Researcher: How does a binder hold a surface that combines an exposed strand edge, hydrophobic patches and a cluster of acidic side chains? The target is the Mu phage major head subunit.

Target sequence: MAAINAAVLQALRTMVRSEFQNALTKTEPLYLKIASVVPSNTKSNTYGWLGSMPTMREWIGARVINSIKEHGYSITNRTFETTIGICRDDVEDEVIGTYKPMVQALAQEGEEFPDDLVFELLADGFSTLCYDGQNFFDTDHPVNEKHDGTGDNVSVANMALDAAYTGEPWFLLDTTRPLKPVIFQERRKLDLNTLFNPTDPAVWTNNEFQFGTDMRCEAGFGFWQMAFANKRALNADNLWDTIEKMKAFKRDGGKKLKIRPSLLVVPSSLEQAATKLLTRELIDENGTTVENELKGKVELLVVPQL

Starting minibinder, 71 residues: MKYVEDGVDIDIDLDKLTLRLKTGDARFLFRYKDVEEDIERQLRVFRRNARKTIRIMKRFAKFMKKFKESS

Structure prediction before any mutation:
């Protein structure tokens, strides 16, 4: 193959982009159920943009917004590089189609990559700080008794622990609000770029057409009031206790936040218990068969990454 | 660490979080450009991504072997 003309190059770009788009429309990544996607124009993003959301400011109060400003809470993007090299001989018409399955699978994996960032973060919520200087899941989040922040702070827990529990944590989230519990900060969406020069001459030669992408993103925590973590048995009593505690969350001054727990997030090891809690018609209560009041109360999300 | 599995040359560098895969017809590179001192979460994310990507390349290598045998 002595030369590649513009028509062949355009056909390859069109095929790769078409297959990438097809994979995107067929992929349903899990992270979008618990994370809000927030654009970023820099390597890191401070959350001063919360002041541009008047509904959220009114809803959670000035002390929380000022705490975000005071602590300088930010999420710093990480850079990922992916490169695919295709042999020059395989770019001809009769072999371009043989790369379709690989392109589709890589696009699907790229669309699902944020799941790993978001759910690894969620699992680390017991040791990762959020905007108020506490871990995201903690027992002592400060909430002020007065609306102007001049009163005493009261410690509020968004986690529950049973020292005898040896299973995996499970989580109840409110995902009904404009800002979900997790923030996925994204400077550059995953995109398959076409490169025809080697980026690493020791590994990549001029014998190949190279396609590359450069993704800049990171996951961080939003408002702790939207999530509750459990290191205790997943059963009806503990799920009801979680729901009640979340609904009781208040902003400064004692007004309830009207939290609406909507999504039960469990690892695979707890899928059966969670399914039984949320889908059975009838349950046993003190030897009597009664209707299951938890049926359909919240949506179930089973997360293999957890 | 370098090895060959199911027709795929695999080169994993856990210090630089770099994955290089090669079959006869294709090469794949994934890497973090920004490696932090505390890399435990980064390692878990990297290992999960590497496992999935190696499976993709193995399926592709198997497909290309059959394609070339029928040509």
């Amino acid at each position: 193959m002595a030369a590649i003309n513009a028509a062949v190059l355009q056909a390859l770009r069109t095929m790769v982009r078409s297959e990438f788009q097809n994979a995107l429309t067929k992929t349903e990544p899990l992270y979008l159920k618990i994370a809000s996607v927030v654009p970023s124009n820099t390597k890191s993003n401070t959350y001063g943009w919360l002041g541009s959301m008047p509904t959220m400011r009114e809803w959670i109060g000035a002390r929380v917004i000022n705490s975000i400003k005071e602590h300088g809470y930010s999420i710093t993007n990480r850079t990922f590089e992916t490169t695919i090299g295709i042999c020059r001989d395989d770019v001809e018409d009769e072999v371009i189609g043989t790369y379709k399955p690989m392109v589709q699978a890589l696009a699907q994996e790229g669309e699902e990559f944020p799941d790993d960032l978001v759910f690894e973060l969620l699992a680390d919520g017991f040791s990762t700080l959020c905007y108020d200087g506490q871990n995201f899941f903690d027992t002592d989040h400060p909430v002020n008794e007065k609306h102007d922040g001049t009163g005493d702070n009261v410690s509020v827990a968004n986690m529950a622990l049973d020292a005898a529990y040896t299973g995996e944590p499970w989580f109840l989230l409110d995902t009904t609000r404009p800002l979900k519990p997790v923030i996925f900060q994204e400077r550059r969406k995953l995109d398959l770029n076409t490169l025809f020069n080697p980026t690493d001459p020791a590994v990549w030669t001029n014998n190949e057409f190279q396609f590359g992408t450069d993704m800049r993103c990171e996951a961080g925590f939003g408002f702790w009031q939207m999530a509750f973590a459990n290191k205790r048995a997943l059963n009806a009593d503990n799920l009801w206790d979680t729901i009640e505690k979340m609904k009781a969350f208040k902003r400064d001054g004692g007004k309830k936040l009207k939290i609406r727990p909507s999504l039960l997030v469990v690892p695979s090891s707890l899928e059966q218990a969670a399914t039984k809690l949320l889908t059975r018609e009838l349950i046993d209560e003190n030897g009597t068969t009664v209707e299951n009041e938890l049926k359909g109360k919240v949506e179930l999300l089973v997360v293999p990454q957890l | 660490m370098k090895y060959v599995e199911d027709g795929v040359d695999i080169d994993i560098d856990l210090d630089k979080l770099t994955l290089r895969l090669k079959t006869g017809d294709a090469r794949f590179l994934f890497r973090y450009k920004d490696v932090e001192e505390d890399i435990e979460r980064q390692l878990r994310v990297f290992r999960r991504n590497a496992r999935k990507t190696i499976r993709i390349m193995k399926r592709f290598a198997k497909f290309m072997k059959k394609f070339k045998e029928s040509s």

Modeller: The binder's fourth strand and its flanking loops pair with the target's backbone from T79 to C87. Its helix covers hydrophobic residues and offers positive charges to the target's D116, E120 and D124. Every structure here, and every gain, loss or tie, is computed rather than measured.

Researcher: Where does F28Y/F30V/E36D land relative to the start, our first reference?

Modeller: Far below it in predicted binding. In the reference, binder F28 rests on target I84 and L106, F30 on target F80 and F113, and E36 pairs with target R78. The variant cannot be placed reliably. A buried hydroxyl, lost bulk or a shorter acid could each be responsible.

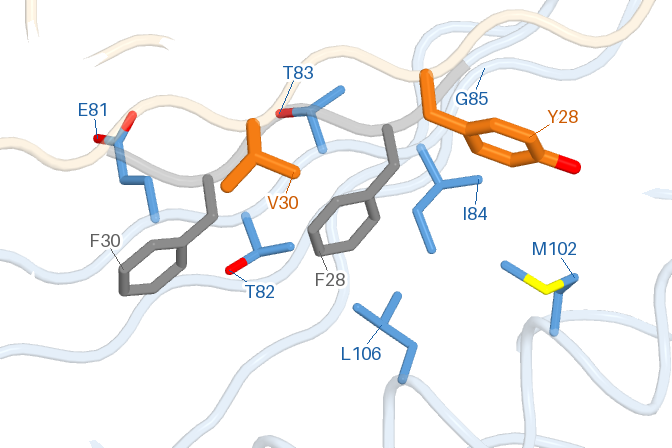
F28Y and F30V near target I84, M102 and L106, with old side chains gray, new ones orange and target residues blue. The close-ups each come from a single predicted structure, whose polar contacts are dashed; the description keeps to bonds found in a majority of the models.

Researcher: Does K33R/R44L show enhanced affinity?

Modeller: No, predicted affinity is greatly diminished, and the pose is uncertain. Binder K33 ordinarily forms a salt bridge with target E81, and R44 with target E120 and D124. Arginine preserves the first charge while leucine removes the second, making R44L the likelier cause, though neither is isolated.

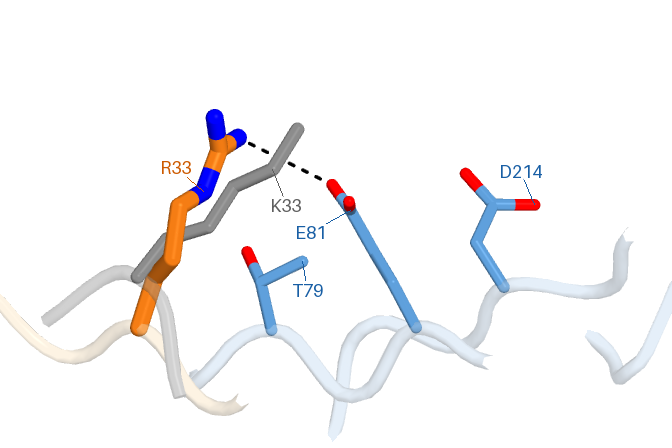
K33R beside target T79, E81 and D214.

Researcher: Should F30L/F63I be avoided or adopted?

Modeller: Avoided as a pair, since modelled binding drops. It removes the rings lying against target F80 and F113 and against target T98. Smaller side chains may fill those spaces less well, but there is no dependable pose to confirm that.

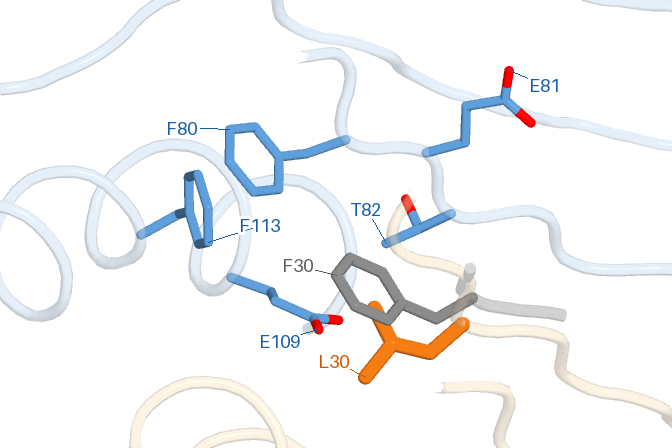
F30L with target F80, T82 and F113.

Researcher: What happens to affinity with R41F/R44E/I56V?

Modeller: It is predicted to fall sharply, with no clear binding arrangement. R41F removes a positive charge near target R78, but also near target E120. R44E puts an acid where the binder faced target E120 and D124, which suggests repulsion. I56V trims a side chain touching target A105 and L106. Their effects cannot be separated.

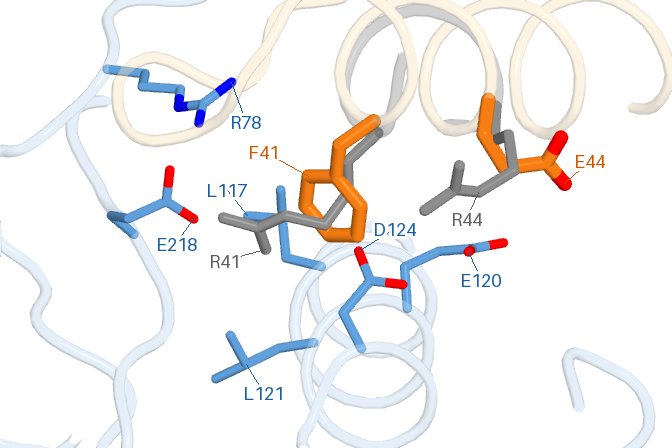
R41F and R44E laid onto the reference pose, near target R78, E120 and D124.

Researcher: Is D25E/Y32W neutral for binding?

Modeller: No, it is computed to be very detrimental. Binder D25 hydrogen-bonds to target C87 backbone to backbone, close to the target's acidic D90, while binder Y32 lies against target F80. A longer acid might increase repulsion and a larger ring might crowd the strand, but the variant's placement is unresolved.

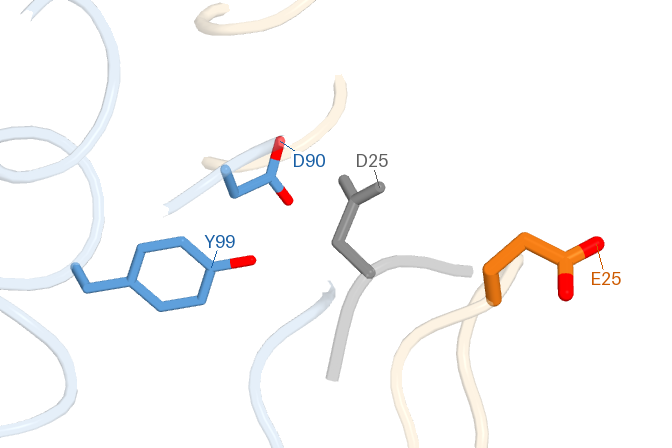
D25E laid onto the reference pose, with target D90 and Y99.

Researcher: If the binder carried F63I alone, would binding get stronger?

Modeller: No, it is expected to weaken greatly. The binder's F63 ring meets target T98, and with isoleucine no convincing complex emerges. That contact hardly explains so large a loss, or why the loss is milder alongside F30L.

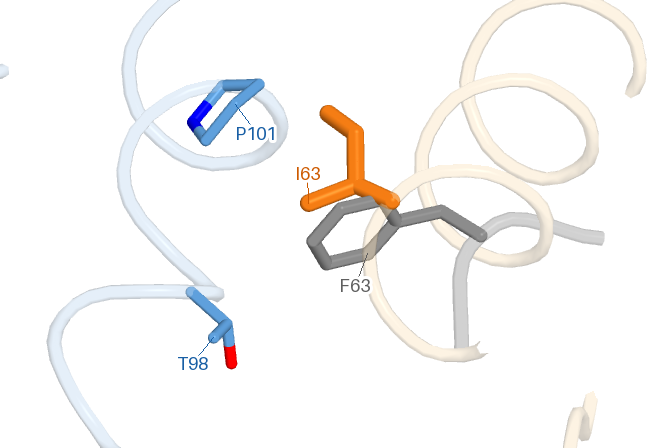
F63I beside target T98 and P101.

Researcher: Where does F28I/F30L/F63I land?

Modeller: Far above the start in predicted binding, so it becomes the reference. Binder I28 keeps target L106 but leaves I84, L30 only grazes target E81 and T82, and I63 meets target P101. Binder Y32 now also reaches target F113, and I56 reaches target M102, while binder A26, L29 and R31 lose some packing.

Since F30L/F63I loses by itself, F28I makes the difference in this background. Isoleucine suits a strand, and its smaller size may let neighbouring side chains settle against the target.

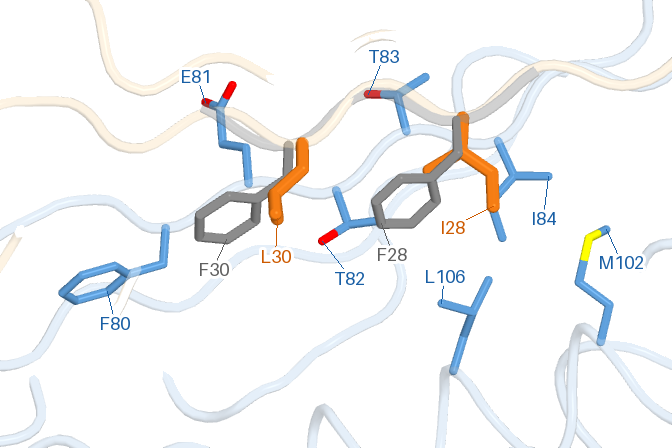
F28I and F30L among target F80, T82, I84 and L106.

Researcher: Does L30H/Y32V/F67N enhance affinity over this reference?

Modeller: No, modelled affinity is much diminished, and the binder has no reliable position. Y32V removes the ring spanning target F80 and F113, F67N puts an amide by target V95 and T98, and L30H adds polarity to the binder's strand. All could erode hydrophobic contact.

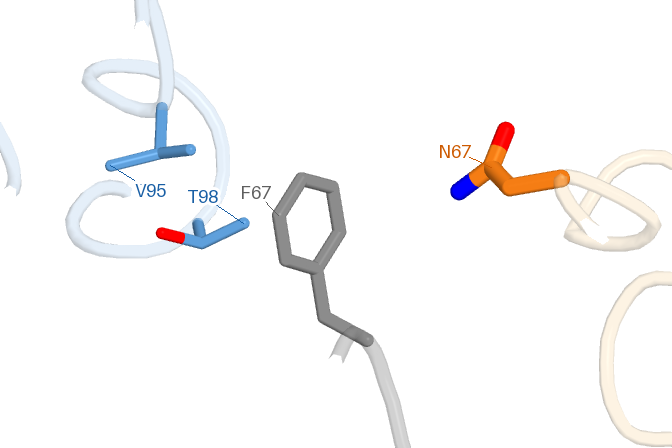
F67N laid onto the reference pose, beside target V95 and T98.

Researcher: Is Y32F one to keep or to avoid?

Modeller: One to avoid, as predicted binding drops steeply. Phenylalanine retains a ring that could cover target F80 and F113, yet the pose becomes uncertain. The hydroxyl seems to matter, although the contacts do not show why.

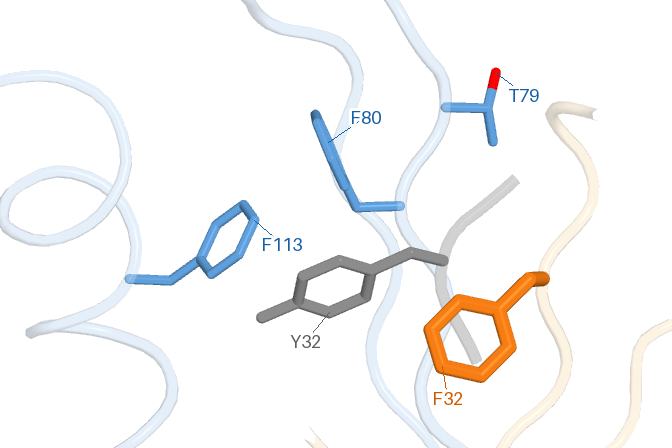
Y32F with target T79, F80 and F113.

Researcher: What happens to affinity when D34V is introduced?

Modeller: Predicted affinity rises, and this variant becomes the reference. Binder D34 touches target R78 and hydrogen-bonds to T79, whereas valine makes no lasting contact. Binder K33 also loses its salt bridge to target E81, and R41 sits near the like-charged target R78. In return, binder V35 meets target R78, and D25 gains a backbone hydrogen bond to target Y99. The benefit may come indirectly, from a rearranged loop.

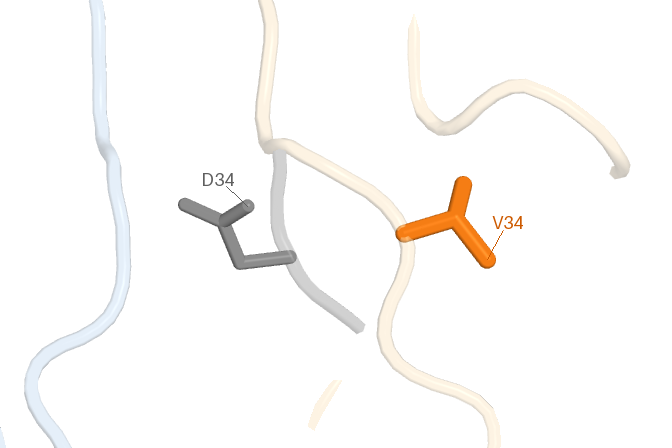
D34V with the old binder laid onto the new pose, and no target residue near enough to draw.

Researcher: Is I28Y/D38Q/N49F a neutral change?

Modeller: No, it is predicted to be strongly detrimental, leaving no trustworthy pose. I28Y puts a large polar ring by target L106, D38Q removes a charge paired with target R78, and N49F adds bulk near target E109 and F113. Both variants with tyrosine at binder position 28 fare badly, but neither isolates it.

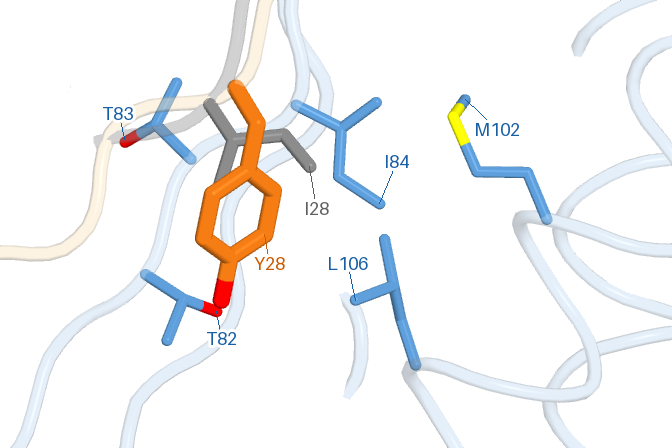
I28Y near target I84, M102 and L106.

Researcher: With D25T/L30R/V45M, would binding get stronger?

Modeller: No, it is expected to weaken greatly. Binder R30 gains a hydrogen bond to target T82 and a salt bridge to E109, but the pose shifts. Binder T25 lacks the backbone pairing with target C87, M45 loses target F113 and E120, I56 leaves target M102 and L106, and R41 stops packing against target E120. The new polar contacts apparently cannot repay those losses.

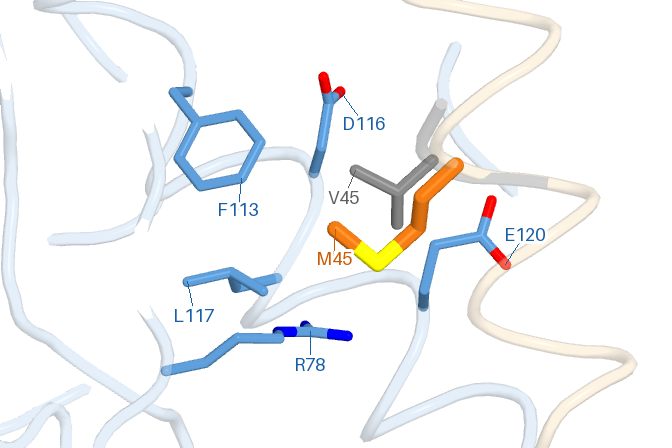
V45M among target F113, D116, L117 and E120.

Researcher: Where does G24P/I63A land relative to the reference?

Modeller: Above it in computed binding, and it takes over as the reference. Binder P24, like glycine, only brushes target C87 and D90, but may stiffen the loop. Binder A63 gives up target P101 and most contact with T98, which binder M64 now meets and F67 leaves. Either loop rigidity or helix repacking could explain the gain.

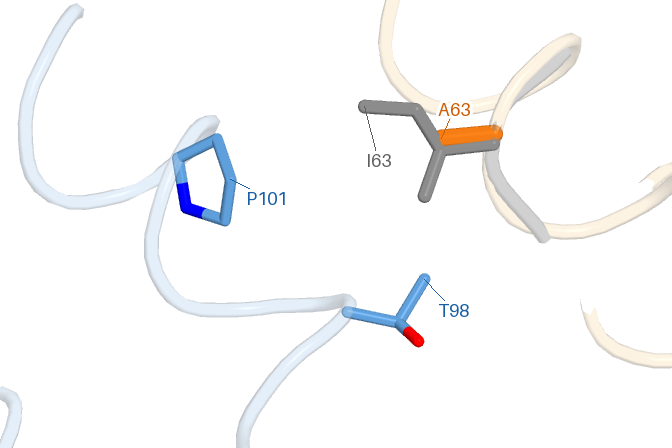
I63A beside target T98 and P101.

Researcher: Does N49I show enhanced affinity?

Modeller: No, predicted affinity is comparable, so the reference stays. Asparagine scarcely reaches target F113, while isoleucine lies against F113 and D116. However, binder R44 and K52 lose packing with target E120 and E109 respectively, which may cancel the benefit.

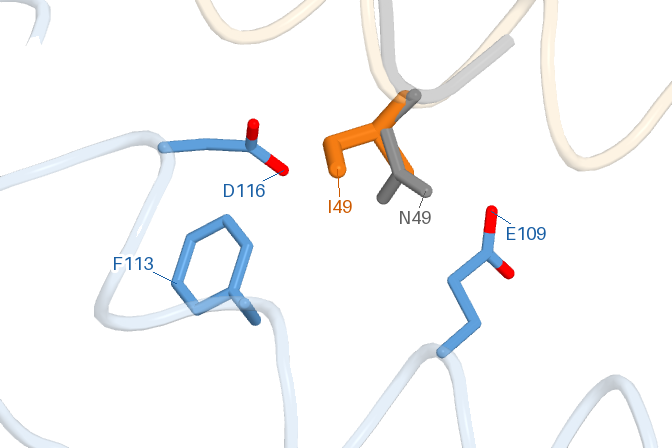
N49I with target E109, F113 and D116.

Researcher: Should D25N/T53E be adopted or avoided?

Modeller: Avoided, because modelled binding drops. Binder N25 keeps the pairing with target C87 and replaces repulsion from target D90 with a hydrogen bond, and binder N49 gains one to target D116. But where binder T53 skims target L106, glutamate brings a negative charge close to target E109. That plausibly outweighs the gains, though neither substitution appears alone.

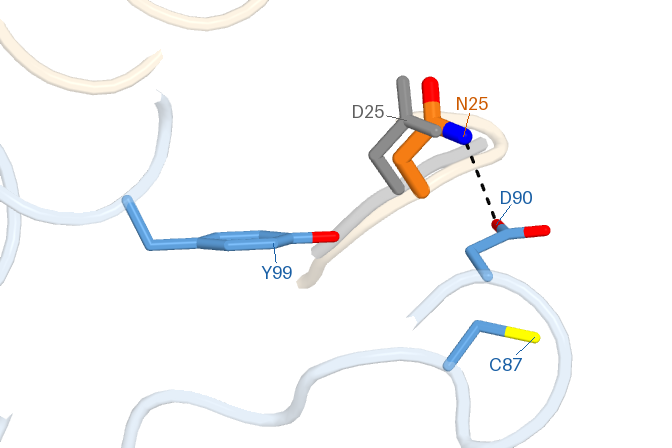
D25N near target C87, D90 and Y99.

Researcher: Which design ranks highest overall?

Modeller: The one carrying G24P/F28I/F30L/D34V/F63A. It is predicted to bind far better than the start, with a confidently modelled interface.

Its sequence: MKYVEDGVDIDIDLDKLTLRLKTPDARILLRYKVVEEDIERQLRVFRRNARKTIRIMKRFAKAMKKFKESS

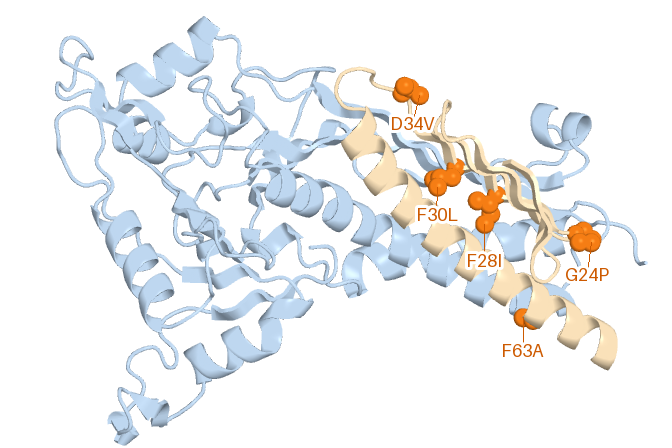
The whole final complex, with the target pale blue, the binder pale orange and side chains that differ from the start as orange spheres.

Researcher: So what does this target want from a binder?

Modeller: The predictions favor an intact strand pairing, with binder positions 25, 27, 29, 31 and 33 bonded to the target's backbone. Along it, binder R27 and R31 meet target E208 and E81. Aliphatic I28 and L30 are favored together, with tyrosine at 32 over target F80 and F113. In the binder's loops, valine is favored at 34, and proline at 24 does well in combination with a small alanine at helix position 63.

The favored helix offers basic R44, R48 and K52 to target D116, E120 and D124, and a compact V45 to target F113 and L117. Its hydrophobic I56, F60, M64 and F67 cover the target's helix from V95 to L106.

The predictions argue most directly against losing the hydroxyl of binder Y32. With less certainty, because these substitutions come in groups, they disfavor removing the binder's charge at 44, placing acids at 44 or 53, putting tyrosine at 28, and introducing polar side chains at 30 or 67.